# Reading a minibinder's interface with a Treponema nuclease domain

The starting design is a 79-residue minibinder modeled against a PD-(D/E)XK nuclease domain-containing protein from Treponema. It rests on the target mainly through helices 1 and 4, with some contact from helix 3. Structures and outcomes alike are computed, so every statement about binding is a prediction from a modeled interface.

Target sequence: MTILLEKFVTVSYDDLGLEITNLRKALRAHNIDKALSIIKSAIADLPTIVKKDMCENYYESVVHLMFRLTGMRVVSELQSVAGRSDVVVATKDAVFIFELKMDRGQDFESVADAALNQIDENGYADRFAVNGKTMFKIGMVFSSEGKGLVGWKTR

Starting design: SKKKKKKKKLLKVLVALTKALFNDKLDGEINSDNFDDDEQEIVDEMKKKWEEAEGLSKEERKFRMALALLKLFKAVAKM

The two are predicted to dock like this:
Amino acid sequence: MTILLEKFVTVSYDDLGLEITNLRKALRAHNIDKALSIIKSAIADLPTIVKKDMCENYYESVVHLMFRLTGMRVVSELQSVAGRSDVVVATKDAVFIFELKMDRGQDFESVADAALNQIDENGYADRFAVNGKTMFKIGMVFSSEGKGLVGWKTR
Amino acid sequence: SKKKKKKKKLLKVLVALTKALFNDKLDGEINSDNFDDDEQEIVDEMKKKWEEAEGLSKEERKFRMALALLKLFKAVAKM
Repeated sequence: MTILLEKFVTVSYDDLGLEITNLRKALRAHNIDKALSIIKSAIADLPTIVKKDMCENYYESVVHLMFRLTGMRVVSELQSVAGRSDVVVATKDAVFIFELKMDRGQDFESVADAALNQIDENGYADRFAVNGKTMFKIGMVFSSEGKGLVGWKTR
Repeated sequence: SKKKKKKKKLLKVLVALTKALFNDKLDGEINSDNFDDDEQEIVDEMKKKWEEAEGLSKEERKFRMALALLKLFKAVAKM
């Protein structure tokens, strides 16, 4: 057993469970700002990575894990050529479509709008509109300089 | 530093395992050509956990693995 596996035993499950429970509640309430604030805080507690080829995959992985842990349906279709990732989270009454983009020194609004435009271009709205669920489109902007989740914009 | 480089390598393994889980490829091959002994041990232990949970629903197996992975990400933060 590695030293990491021993440290695994010492990580508090109660703190993680509360964090995930609050994320689930926020999504059920359609409170996107609260949901993303929880994700932002969780990422702030994680190691800083500034290499671009690791940074995108790192944040994507953590976000996917957190959504999966809510017990909600996660649909990941994201074999994006440019390393971007869409995460789709479905509840009984809503579909949340998250697009994750790295900040490369551009204006926040420009990056967030590009993320939202990609959601529109991917055609998820057409695929899910038939289900009668409310759709939320979220552009998430991550720091390429290790500052985690910078912000988000909803459409 | 050697410590920061070790962290980066461990996080790379955790990202690879997370992707395998999301793509339903945890039963399959994870590229291990460049894994050191510690990294390979993590991969082997996670695959073993996956196999031991075979009798559970797919959703419960994925939940257990996602929990273990997130705990490992947090453990690396404390290194």

Binder helix 1 runs from the target's P47 and I49 along the helical stretch from N57 to R68. Helix 4 faces the target's F8, Y13, L16, Y58, L65 and L69, while helix 3 meets the target's N-terminus. Each variant is compared with its parent, the best design up to that point.

## 1. K78->P

What happens when proline replaces lysine near the end of binder helix 4?

Predicted binding is essentially unchanged, and the parent stays. K78 only grazes the target's K7 and V11, and proline makes no lasting contact. A hydrogen bond from binder N23 to target Q79 also disappears. Proline often disrupts helices, but this close to the chain's end there is probably little to disrupt.

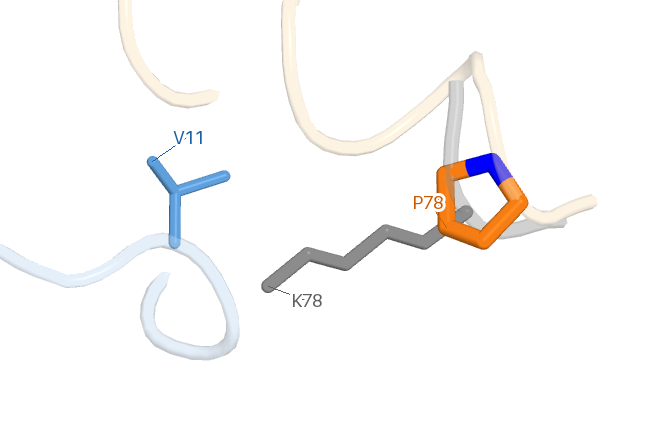
K78->P near target V11, with the old side chain in gray, the new one in orange and target residues in blue. Here and below, any dashes link polar atoms that lie close in one sampled model; the discussion ignores those that don't recur across predictions.

## 2. L69->K

How does the design respond to lysine in the middle of helix 4?

Predicted binding is much weaker, so the mutation is dropped. Binder L69 lies against target L65, one leucine on another. The variant has no reliable pose from which to read new contacts, but a charged group is plausibly costly in such a nonpolar spot.

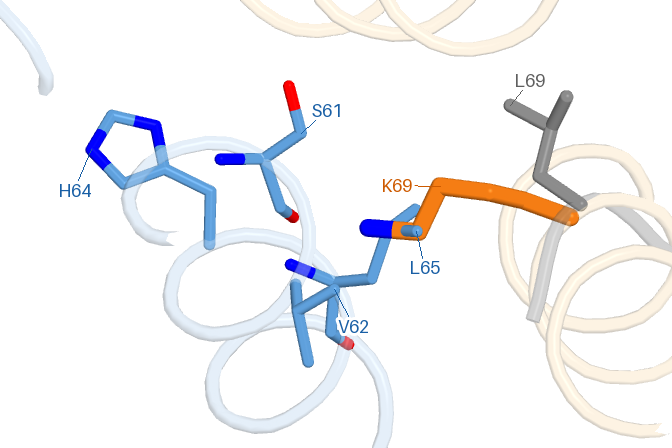
L69->K, laid onto the parent's pose, with target S61, V62, H64 and L65.

## 3. L67->A

What follows from shortening this helix 4 leucine to alanine?

The mutation is predicted to be harmless, though it offers no gain and is not kept. L67 touches the target's Y13 and L16, and alanine still reaches Y13. Nearby, binder K71 trades its packing on target F8 for a hydrogen bond to the backbone of target S12. The leucine's extra reach seems dispensable.

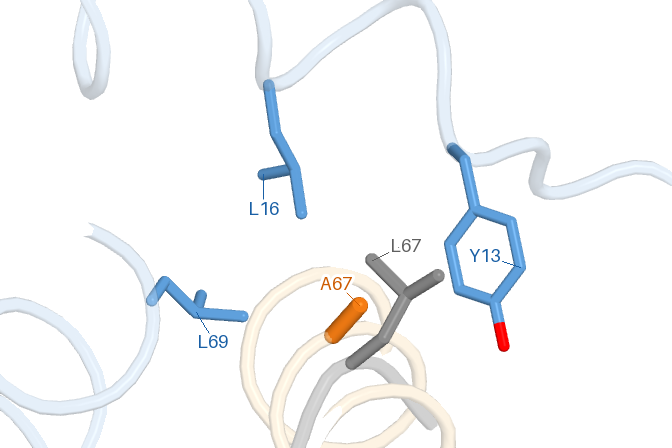
L67->A beside target Y13, L16 and L69.

## 4. F63->G

What does removing an aromatic side chain from helix 4 do?

By the model, the variant is about as likely to bind as the parent, which stays. F63 rests on target L69, which glycine hardly reaches. Elsewhere, binder A75 and M79 pick up target F8 as A68 lets go of it. The ring may contribute little, or these shifts may offset its loss.

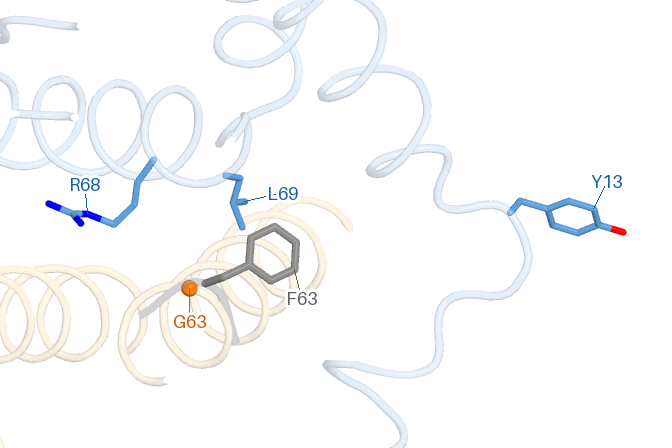
F63->G with target Y13, R68 and L69.

## 5. L72->A

How does alanine fare in place of leucine farther along helix 4?

Expected affinity holds about level, and the parent is retained. L72 contacts the target's L4 and F8, while alanine keeps only F8. Binder A68 and K71 also lose touch with that ring. A small side chain appears sufficient at this position.

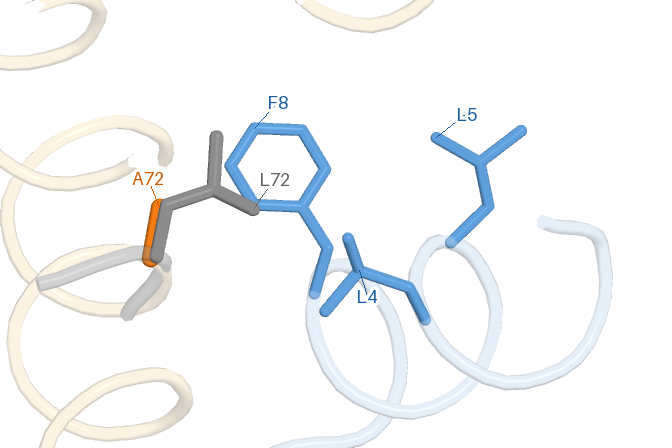
L72->A near target L4, L5 and F8.

## 6. L11->E

What is the effect of exchanging leucine for glutamate in helix 1?

The mutation is expected to reduce affinity and is set aside. Binder L11 sits against the target's P47, I49 and Y58, a largely nonpolar patch. The model cannot place the variant with confidence. A likely difficulty is that glutamate would shed water here without finding a suitable partner for its charge.

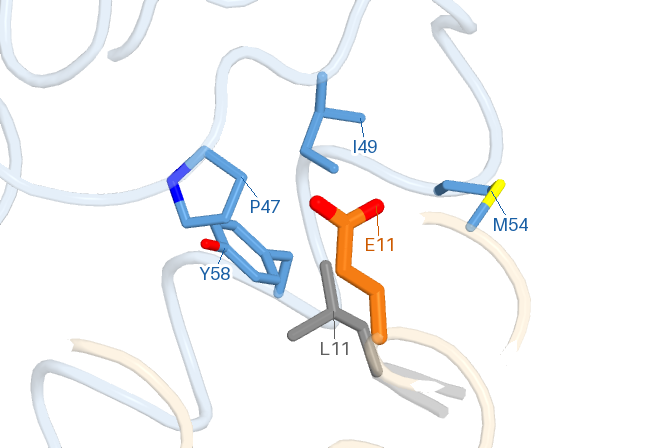
L11->E with target P47, I49, M54 and Y58.

## 7. F73->L

How does leucine compare with phenylalanine at this helix 4 position?

Predicted binding is weaker, and phenylalanine stays. The F73 ring nestles among the target's Y58, V62 and L65. The variant's pose is uncertain, so any explanation is tentative. Leucine is also hydrophobic, which suggests that the site favors the size or flat shape of a ring.

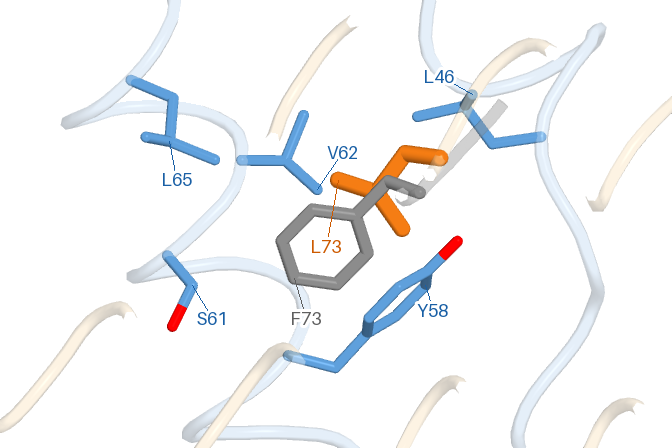
F73->L among target L46, Y58, S61, V62 and L65.

## 8. L70->I

What happens when a helix 4 leucine becomes its isomer?

The swap is predicted to be harmful and is not carried forward. Binder L70 lies on the target's L16 and L69, and no dependable pose emerges with isoleucine. Isoleucine has the same volume but branches closer to the backbone, which may spoil the fit or suit the helix less well.

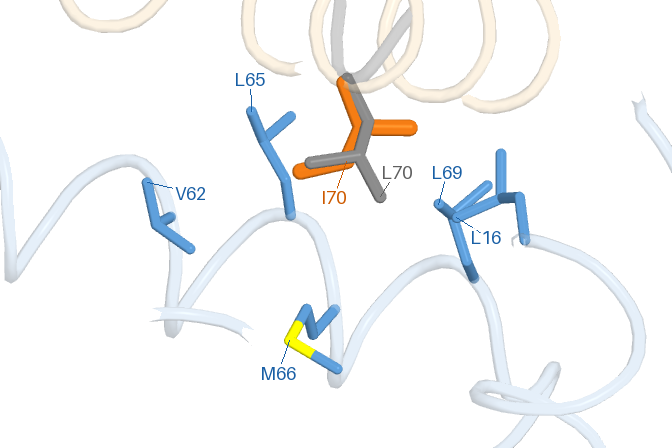
L70->I with target L16, V62, L65, M66 and L69.

## 9. T18->L

What comes of a larger, more hydrophobic residue at this point in helix 1?

The variant is far less likely to bind, by the model, and the parent stands. T18 sits against the target's S61 and L65. With leucine, the binder's placement is too uncertain to interpret. The helices may approach so closely here that a longer side chain would push them apart.

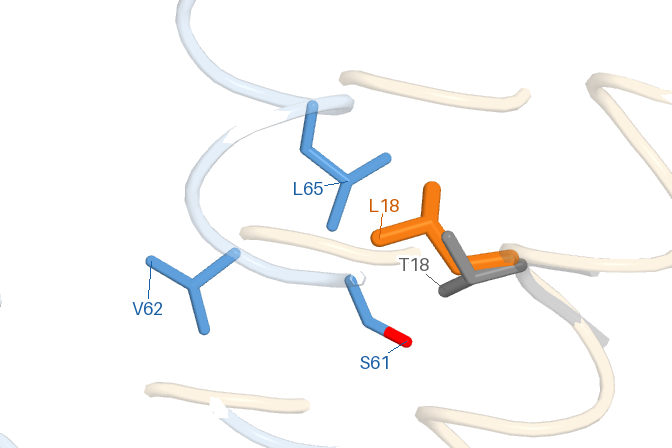
T18->L, laid onto the parent's pose, with target S61, V62 and L65.

## 10. E59->D

What does shortening an acidic side chain in helix 4 do?

Predicted binding weakens, so E59 is kept. This glutamate has no consistent contact with the target, and the variant lacks a trustworthy pose, so contacts do not explain the result. Aspartate is generally a poorer helix former, which makes an effect on the binder's own fold one possibility.

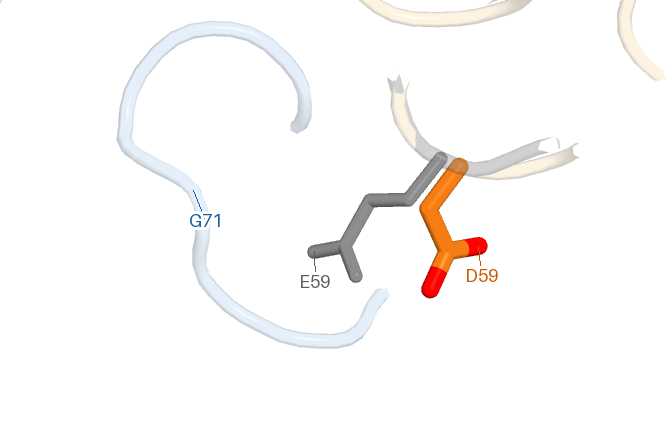
E59->D with target G71.

## 11. K74->F

How does the design fare with phenylalanine replacing a helix 4 lysine?

Predicted binding is much stronger, and this variant becomes the parent. K74 forms a salt bridge with target E19, whereas the new ring settles against target L46. Binder L70 also gains contact with target L65, while N23 loses its hydrogen bond to target Q79. Covering nonpolar surface seems to be worth more here than the charge pair, whose benefit is partly offset by competition with water.

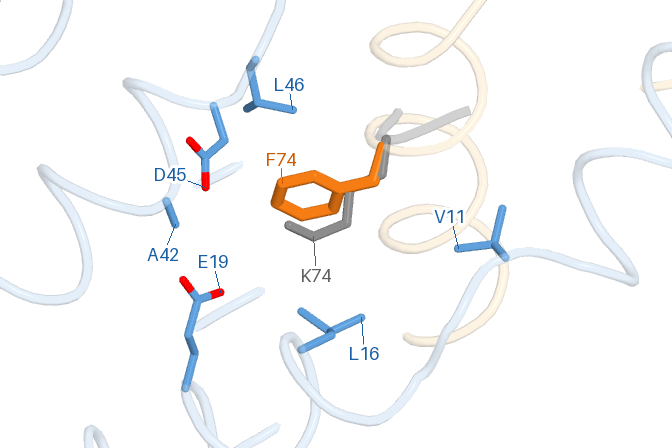
K74->F with target V11, L16, E19, A42, D45 and L46.

## 12. L69->A

With F74 in place, what happens when binder L69 becomes alanine?

This mutation is expected to reduce affinity sharply and is discarded. The leucine still leans on target L65 in the parent, and the variant yields no convincing pose. Since lysine and alanine both fare badly, charge cannot be the whole explanation. The position probably needs nonpolar bulk, whether to meet the target or to support the binder's fold.

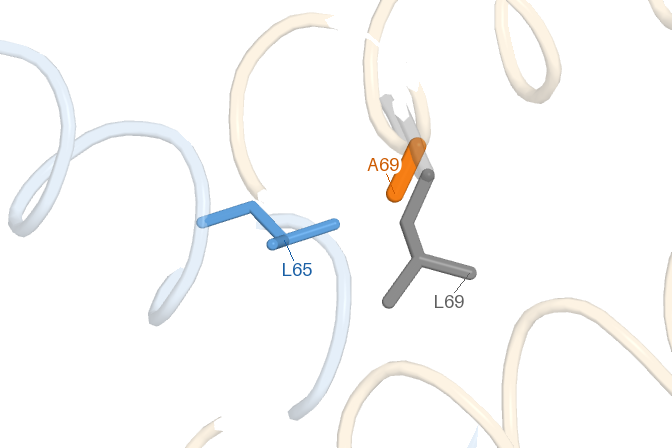
L69->A beside target L65.

## 13. E45->I

What follows when isoleucine replaces glutamate in helix 3?

The mutation is expected to enhance affinity, and it joins F74 in the new parent. Although E45 touches target L5 in the starting design, it has no stable contact once F74 is present. Isoleucine reaches target F8, giving that ring a nonpolar partner. Binder F74 also extends its contacts to the target's V11 and D45, so the benefit may spread beyond the mutated site.

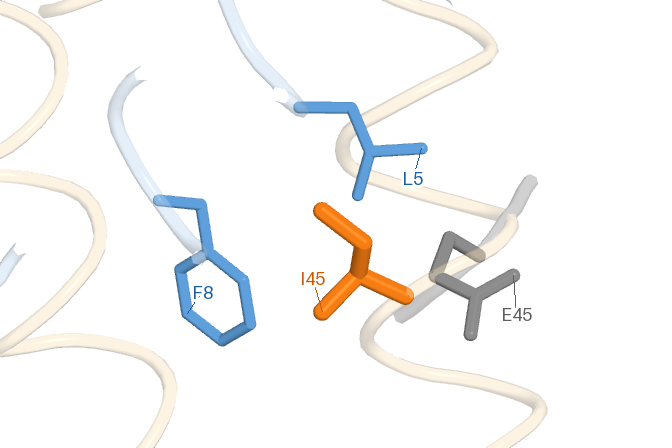
E45->I near target L5 and F8.

## 14. F22->A

How does the design respond when a helix 1 phenylalanine shrinks to alanine?

The change is predicted to be harmless but no better, so the parent remains. F22 lies across the target's H64, L65 and R68. Alanine keeps H64 and touches target L78, while binder F74 loses contact with target L16. Even a ring with a broad footprint can apparently be spared.

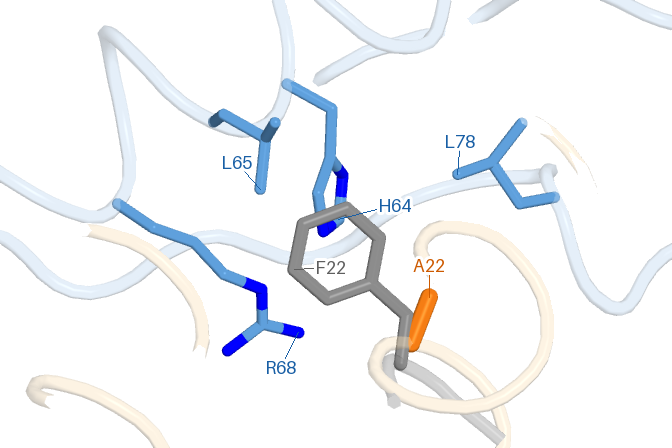
F22->A with target H64, L65, R68 and L78.

## 15. L11->G

What happens when binder position 11 has no side chain at all?

By the model, this variant is more likely to bind, and it becomes the parent. The leucine's packing on the target's P47, I49 and Y58 gives way to a faint brush with I49 and V50. Elsewhere, binder K7 meets target I49, binder I45 meets target L4, and binder K49 meets target F8, although I42 and K78 of the binder lose contacts.

Removing bulk may let the binder settle differently. That would fit the glutamate result, obtained on an earlier parent, since glutamate keeps much of the bulk and adds a charge.

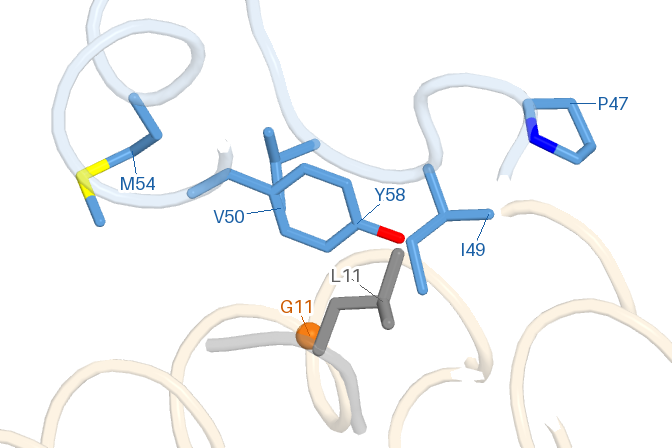
L11->G with target P47, I49, V50, M54 and Y58.

## 16. L72->F

What is the effect of enlarging this helix 4 leucine to phenylalanine?

Predicted binding is far weaker, and the mutation is left behind. In the parent, L72 touches target F8. The new ring also reaches target L4, and hydrogen bonds appear from binder K19 and E41 to the target's N57 and T2. However, binder I45 loses target L4, F73 loses target S61, and K12 loses target M54. Given that alanine is tolerated on an earlier parent, the extra bulk probably crowds its neighbors and shifts the interface.

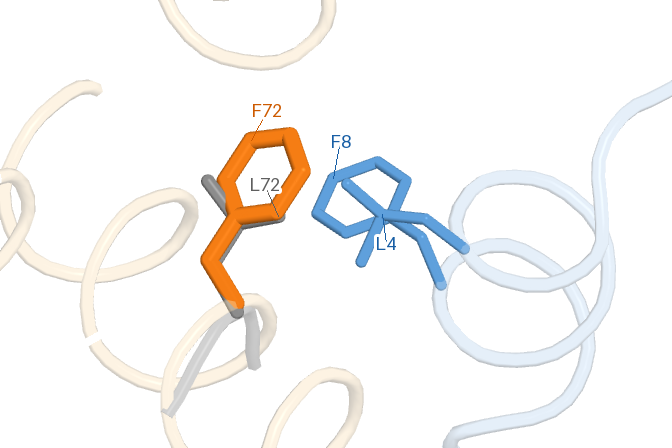
L72->F beside target L4 and F8.

## 17. A68->M

How does methionine fare in place of a helix 4 alanine?

It is predicted to be very harmful, and alanine stays. A68 fits against target F8, yet the longer methionine holds no steady contact with the target. Binder I45 also loses the target's L4 and F8, and V15 loses target Y58. The likely reading is that this spot leaves room only for a small residue.

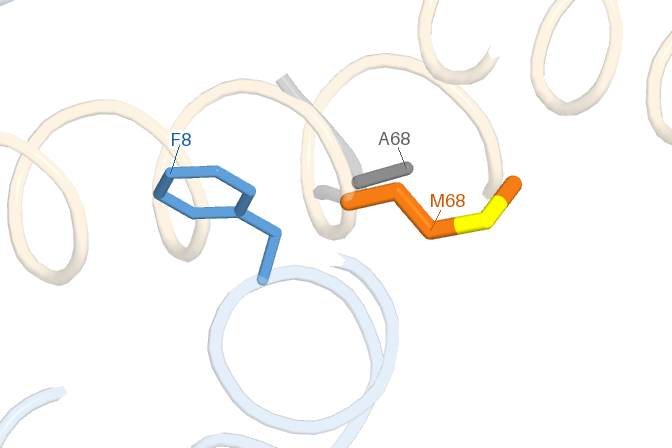
A68->M beside target F8.

## The resulting design

The best design overall is the variant from section 15, carrying L11->G + E45->I + K74->F. Its predicted binding is much stronger than that of the starting design, and its interface is modeled with confidence.

Final sequence: SKKKKKKKKLGKVLVALTKALFNDKLDGEINSDNFDDDEQEIVDIMKKKWEEAEGLSKEERKFRMALALLKLFFAVAKM

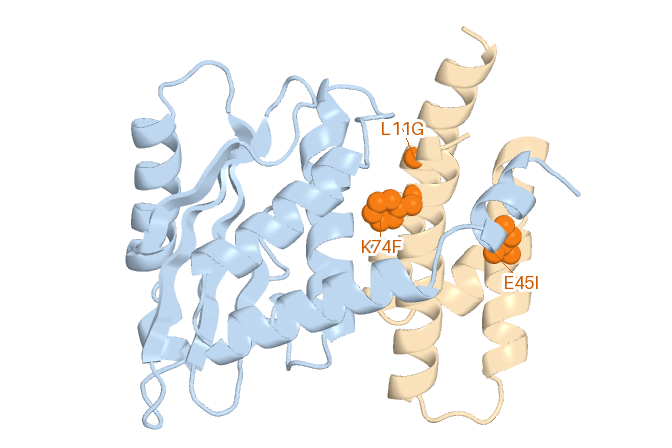
The final complex, with the target in pale blue, the binder in pale orange and side chains that differ from the start as orange spheres.

## What this target wants from a binder

The predictions favor a well-fitted hydrophobic face centered on helix 4. Binder L69 and L70 meet target L65, and both are best left as leucine. Position 73 favors an aromatic ring among the target's Y58, V62 and L65. At 74, phenylalanine is preferred to a salt-bridging lysine and ends up against the target's V11, L16, D45 and L46. On helix 3, isoleucine at 45 covers the target's L4, L5 and F8.

Other binder positions favor restraint: glycine at 11, compact threonine at 18, alanine at 68, and leucine or alanine at 72. Positions 22, 63 and 67 each tolerate a smaller residue, and 78 accepts proline, though these changes are not tested together.

The predictions argue against charge at binder positions 11 and 69, added bulk at 18, 68 and 72, and shrinking 69 or 73. Even conservative swaps such as L70->I and E59->D warrant caution.